# Substitutions in a minibinder against ribosome-binding factor A

The binder covered a largely nonpolar surface of ribosome-binding factor A from Thermomicrobium roseum. This surface ran from one face of the target's C-terminal helix, across aromatic residues beside its β-strands, to the polar end of a helix nearer the N-terminus.

Target sequence: MPSYRQARLAEFLRDEIAAIIQRELRDPRLGFVSVTRVEMSPDLRHAKVFVSIYGSHEEQEAALEALQGAAGFIRRLIAPHLHTRHIPELHFKLDRSLEHAEQVARLLRQIQQERQRDESAVESTPESE

Starting binder, 79 residues: SLRRLIAQLIRVLGRFFMPRSLRRPFERFVRRFFARDDDDDDADDILDRLDNAGAEEFGDPMANFARRLRRPLRRALAQ

Backbone model:
């Protein structure tokens, strides 16, 4: 079981990293990303940051690469709030437990298809209607 | 219909990305919001109205949700 210090730090990092991702990162590859949990190493030097990313497999991989590329930036933003001897290195991992990710992808596709169908129907309609 | 699909998307995402204590209230709010007969098909307008309508009850979680959904919804509705 994680120690009290591991658990408290993990909870803080989960909330803070989620906020930074939402407010500070602008990489177009990110899409809809949620931080689901953080697991600290016993020595507090490493944090596994589990994320849910909605999209195709390729989109998920691209978003994960963007997050990992931003890890140093995110780490620097969390550093002033930590009272630990070392600021943990961040390792982003996909949370693959989510059946809802496929449902979201289907809904986004259906929305796009419905929009295209509506535009085709409007083209055949007189302007005054 | 397009509006029904958008409501379904928002309900599914809310069940996952809203804080646990807010999930049931958010689901009810989304159902009420989309139950109205509304013809707005612009992603920005839909999300701005949703955010404004939910801001008092849901606070920062509402604003964060709307912000993150904006780009995917714009792409789906683009043309």

In the starting design, binder helix 1 lay against target Q103, V104, L107, L108, Q110, I111 and E114, and extended to target F32, S34 and Y54. Binder helix 4 ran from target I21 and Q22, past F32, to I111 and R115. All structures were predicted, and every effect was computed by comparing the modelled interfaces, with nothing measured. Each round altered the baseline, meaning the best design up to that point, and substitutions always refer to the binder.

Round 1. L13H/R71Y underperformed the starting design in silico. In helix 1, binder L13 had rested against target F32, Y54 and V104, whereas histidine retained only F32. Binder position 71, in helix 4, merely grazed target P28 as either arginine or tyrosine. A polar ring in a hydrophobic patch was the likelier cause of the loss, although the substitutions were not tested separately.

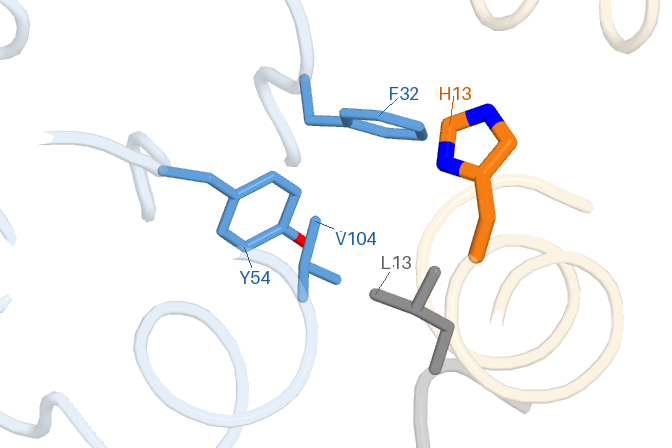
L13H beside target F32, Y54 and V104, with the old side chain in gray, the new one in orange and target residues in blue. Here and below, any dashes link polar atoms that lie close in one sampled model; a bond that most other predictions lack is treated as absent in the text.

Round 2. L5R/V12R was predicted to be very harmful. Both positions lay in helix 1, where binder L5 had contacted target Q110, I111 and E114, and binder V12 had met target Q103. The variant could not be placed reliably on the target. Long, charged side chains probably suited this close pairing of helices poorly, but either could have been responsible.

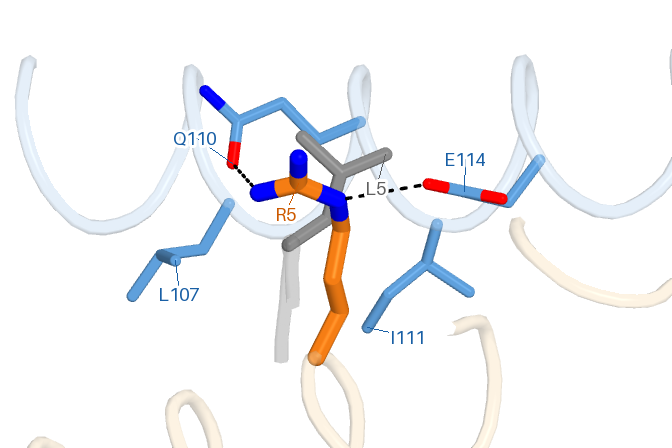
L5R with target L107, Q110, I111 and E114.

Round 3. Q8L made no appreciable difference in silico and was not retained. Glutamine and leucine at this helix 1 position both leaned against target L107. A more hydrophobic side chain apparently added little to a contact that glutamine already supplied.

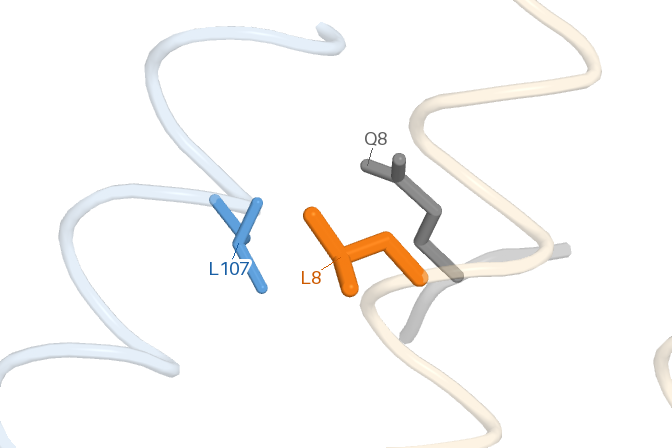
Q8L next to target L107.

Round 4. L13R underperformed the baseline by a wide margin in silico. With arginine replacing the leucine that had met target F32, Y54 and V104, no dependable model of the complex emerged. This single substitution suggested that the patch could not accommodate a long, charged group, which is costly to remove from water. The milder loss with histidine in round 1 was consistent with a preference for nonpolar residues here.

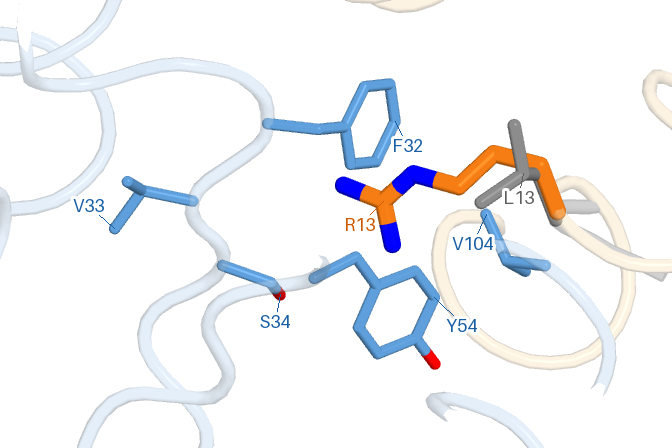
L13R, superimposed on the earlier design's pose, with target F32, V33, S34, Y54 and V104.

Round 5. For L13W/F65N, the predicted effect was severely harmful. Binder L13 in helix 1 and binder F65 in helix 4 had both touched target F32, and the variant's binding mode was uncertain. Tryptophan may have been too bulky for the leucine site, or asparagine may have removed useful aromatic packing. The round could not distinguish these explanations.

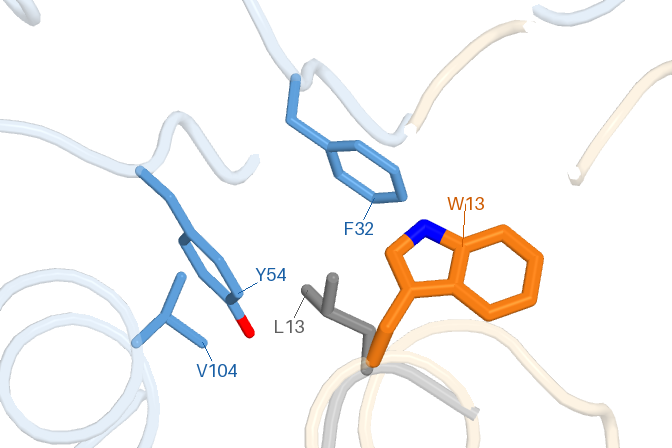
L13W, overlaid on the earlier design's pose, with target F32, Y54 and V104.

Round 6. S1D/L13K/F17I greatly underperformed in silico. Binder S1 had only brushed target E114, while binder F17 had lain against target F32 and S34, a helical turn from binder L13. The variant's contacts could not be assigned with confidence. By analogy with L13R, a charge at position 13 was a plausible cause, and losing the ring at position 17 may have added to it.

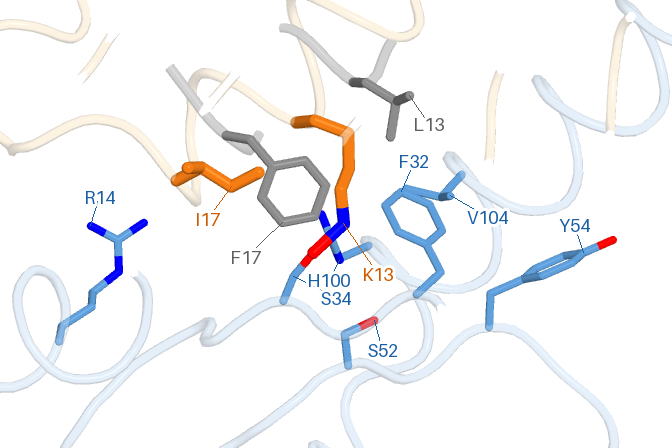
L13K/F17I with target R14, F32, S34, S52, Y54, H100 and V104.

Round 7. L9F/Q79D was predicted to do substantial harm. Binder L9, in the middle of helix 1, had nestled among target V104, L107, L108 and I111, whereas the binder's terminal Q79 scarcely reached target E119. No convincing arrangement was obtained for the variant. A rigid ring may have overfilled the aliphatic groove, although an added acid near target E119 could also have contributed.

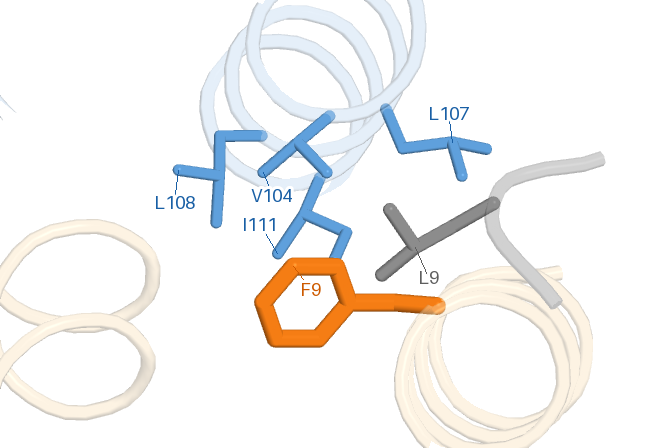
L9F among target V104, L107, L108 and I111.

Round 8. R75M/Q79R was predicted to be harmless but no better, so the starting design remained the baseline. Binder R75 in helix 4 had lacked a consistent partner, and methionine only skimmed target E59 and Q112. The new binder R79 lay against target R115, which also brought like charges together. The added contact and the repulsion may have offset each other.

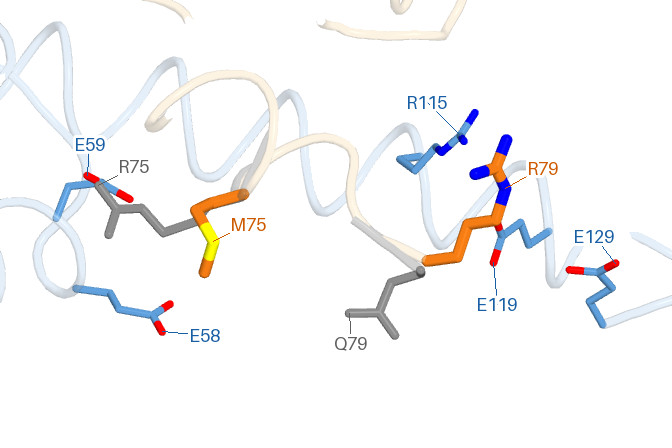
R75M/Q79R, with the old binder overlaid on the new pose, near target E58, E59, R115, E119 and E129.

Round 9. F16I/D60E/P61Y strongly outperformed the starting design in silico and became the baseline. In helix 1, binder F16 had made only glancing contact with target S34, whereas isoleucine settled against target H100. In helix 4, neither binder D60 nor P61 had engaged the target consistently. The longer E60 now formed a salt bridge with target R26, and Y61 lay across target Q22 and R23. Nearby, binder N64 gained a hydrogen bond to the backbone of target R23, while binder L9 lost contact with target V104. Wider coverage of the site's polar end probably helped, and removing a proline may have steadied the helix, but no single substitution could be credited.

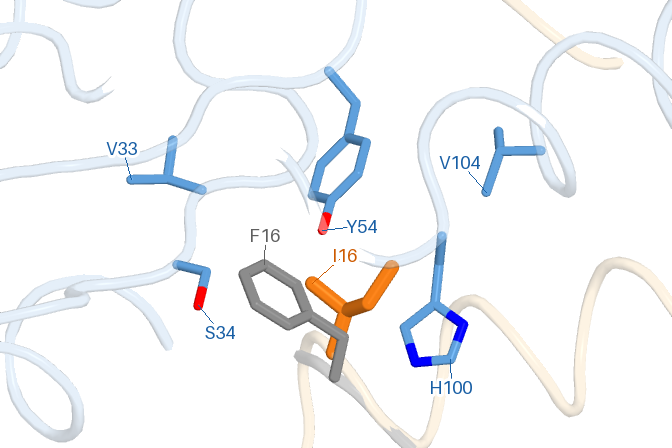
F16I, with the old binder superimposed on the new pose, beside target V33, S34, Y54, H100 and V104.

Round 10. F65Y performed on a par with the new baseline in silico and was not carried forward. Either ring at this helix 4 position contacted target F32. The added hydroxyl therefore seemed to be tolerated without supplying a new interaction.

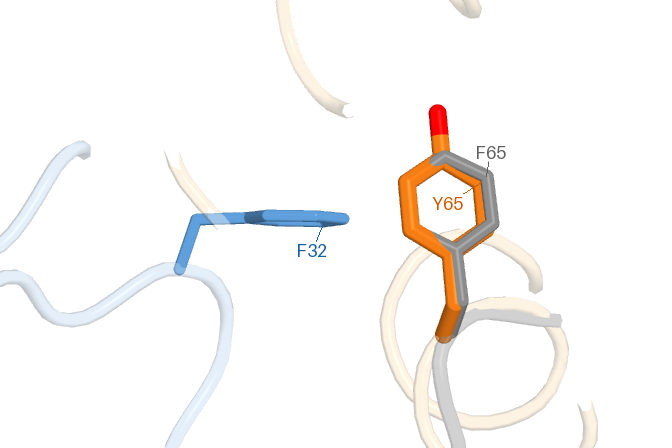
F65Y next to target F32.

Round 11. Y61F/R68E was strongly harmful in the predictions. From helix 4, binder R68 had hydrogen-bonded to target Q22 and to the backbone of target I21 and L25, while lying along target L30, G31 and F32. Binder Y61 had covered target Q22 and R23. The variant had no well-defined position on the target. Glutamate is shorter than arginine and cannot donate hydrogen bonds to backbone carbonyls, which made R68E the more probable cause, though the lost tyrosine hydroxyl was not tested alone.

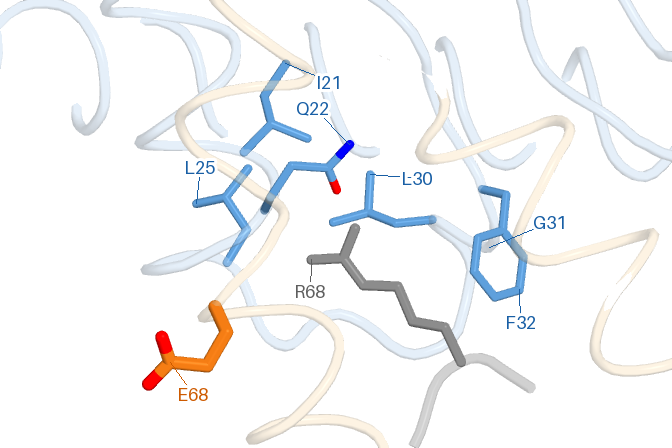
R68E, placed on the earlier design's pose, with target I21, Q22, L25, L30, G31 and F32.

Round 12. Q8N/F17M underperformed the baseline in silico. The shorter asparagine at binder position 8 kept only marginal contact with target L107. Methionine at position 17 preserved the contact with target F32 and also reached target Q22. Around target F32, binder F65 lost contact and binder P72 gained it. Either the shorter reach at position 8 or this repacking could have accounted for the decline.

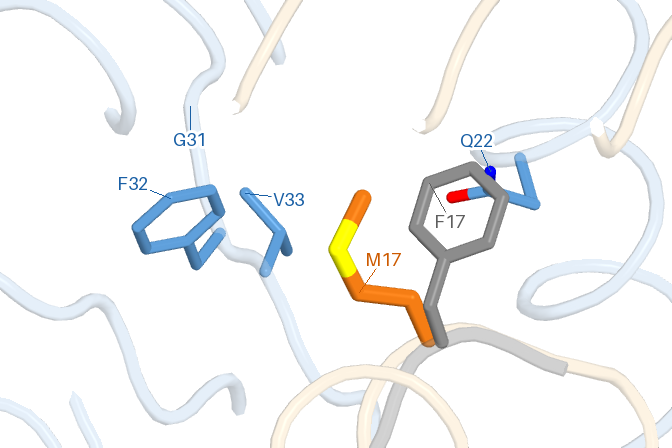
F17M with target Q22, G31, F32 and V33.

Round 13. R15E was predicted to be highly harmful. Neither arginine nor glutamate at this helix 1 position made a persistent contact with the target, so the contacts did not explain the result. The charge reversal might have affected the binder's own fold or its longer-range electrostatics.

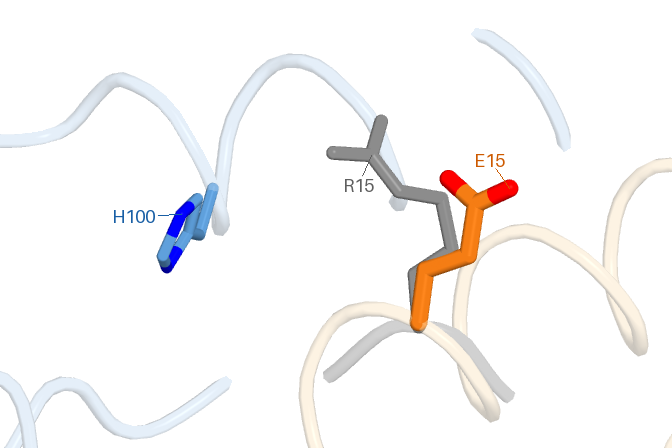
R15E shown with target H100.

Round 14. S1G/F17Q underperformed severely in silico. Binder S1 had been at the fringe of the interface near target E114, whereas binder F17 had pressed against target F32. The modelled complex was too uncertain to define new contacts. Placing a polar amide against that aromatic ring was the likelier problem, in keeping with the smaller loss for the variant carrying nonpolar methionine there.

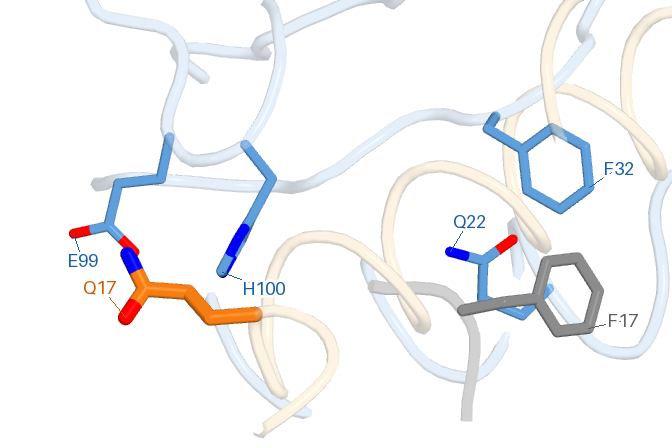
F17Q, overlaid on the earlier design's pose, with target Q22, F32, E99 and H100.

Round 15. P72L was predicted to be helpful and joined the baseline. Proline at this helix 4 position had hardly reached target L108, whereas leucine fitted against target F32, Y54 and L108. Elsewhere, hydrogen bonds appeared between the backbone of binder I16 and target S34, and between binder Y61 and target R23. Binder L9 lost its contact with target L108, and binder L77 its backbone hydrogen bond to target R115. The gain belonged to this one substitution, probably because leucine filled a hydrophobic space and suited a helix better than proline.

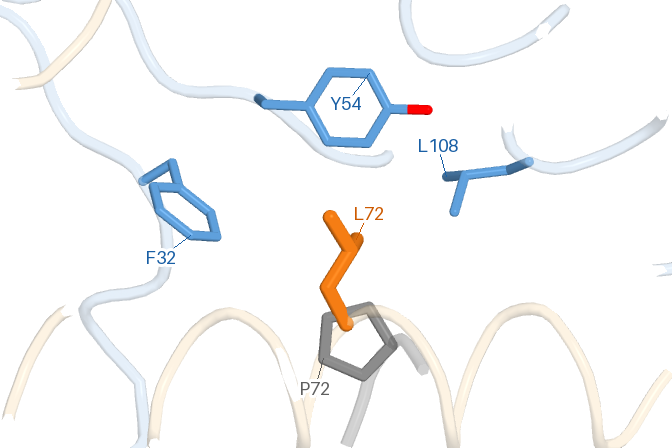
P72L among target F32, Y54 and L108.

Round 16. V12F/I16F/L72P underperformed the updated baseline in silico. Binder F12 reached target H100, V104 and L107 in addition to Q103, which valine had already contacted. Binder F16 still met target H100 but lacked the backbone hydrogen bond to target S34. Proline at position 72 kept target L108 and gave up F32 and Y54. Given round 15, this reversion probably explained at least part of the loss, and the broader contact at position 12 did not rescue the combination.

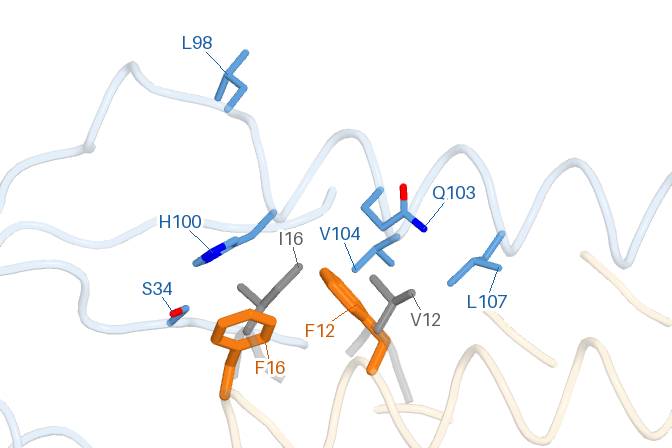
V12F/I16F with target S34, L98, H100, Q103, V104 and L107.

Round 17. S21F/A43I outperformed the baseline in silico, and both substitutions were retained. Binder S21 in helix 2 and A43 in helix 3 had no regular partners on the target, and their replacements only brushed target A19 and R115, respectively. Binder L5 gained contact with target E114 and binder P19 with target A18, although binder D41 came near the similarly charged target D118. The direct contacts explained little, so the benefit may have come from a small adjustment in how the binder sat.

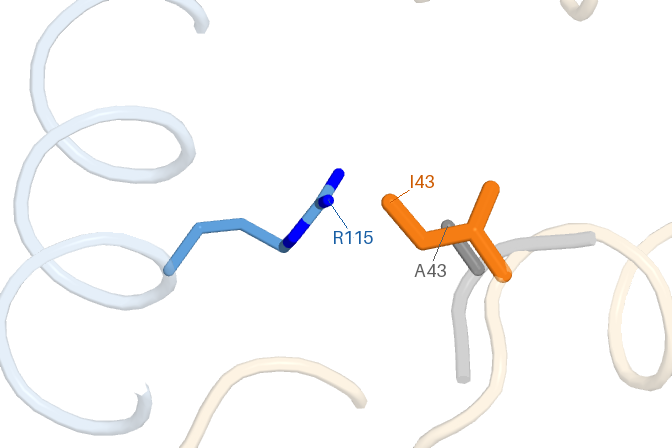
A43I near target R115.

Round 18. L13I/E60N was predicted to be essentially neutral and was not adopted. Isoleucine at binder position 13 kept target F32 but lost V104, while binder L9 regained target L108. Asparagine at position 60 stayed against target R23 without the salt bridge to target R26. Unless opposing effects cancelled, neither lost interaction was essential, and aliphatic character mattered more at position 13 than leucine's exact shape.

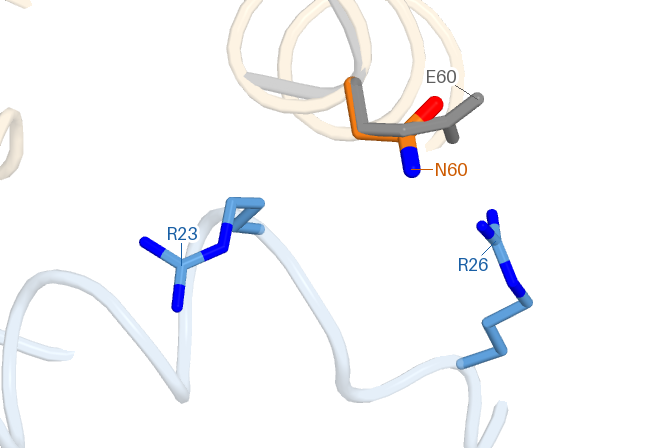
E60N beside target R23 and R26.

The best design overall was that of round 17, carrying F16I/S21F/A43I/D60E/P61Y/P72L. It far outperformed the starting design in silico, and its interface was predicted with confidence.

Final binder: SLRRLIAQLIRVLGRIFMPRFLRRPFERFVRRFFARDDDDDDIDDILDRLDNAGAEEFGEYMANFARRLRRLLRRALAQ

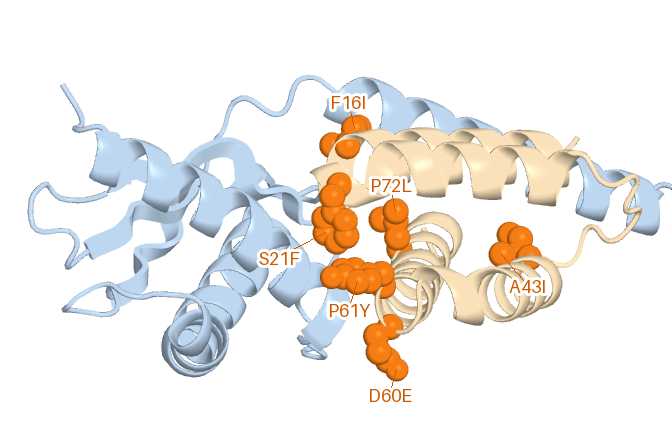
The whole final complex, with the target in pale blue, the binder in pale orange and side chains that differ from the start as orange spheres.

Against this target, the predictions favored continuous nonpolar coverage of F32, Y54 and the exposed face of the C-terminal helix. In the final design, binder L13, F17, F65, L69 and L72 surrounded target F32, while binder L2, L5, I6, L9, L73 and L77 gathered around target I111. The clearest preferences were for leucine over proline at binder position 72 and for a medium-sized aliphatic residue at 13. Phenylalanine or tyrosine served at 65, and glutamine or leucine at 8. Combined substitutions gave less direct support for keeping leucine at 9 and phenylalanine at 17.

At the polar end of the site, the favored designs kept binder R68 hydrogen-bonded to the target backbone and placed binder Y61 over target Q22 and R23. Binder I16, E60 and Y61 were supported only as a group, as were F21 and I43, and the salt bridge from E60 appeared dispensable. The predictions disfavored arginine at binder position 13 and glutamate at 15. With less certainty, because other substitutions accompanied them, they also argued against arginine at 5 or 12, phenylalanine at 9, histidine, lysine or tryptophan at 13, polar amides at 17 or 65, and an acid at 68.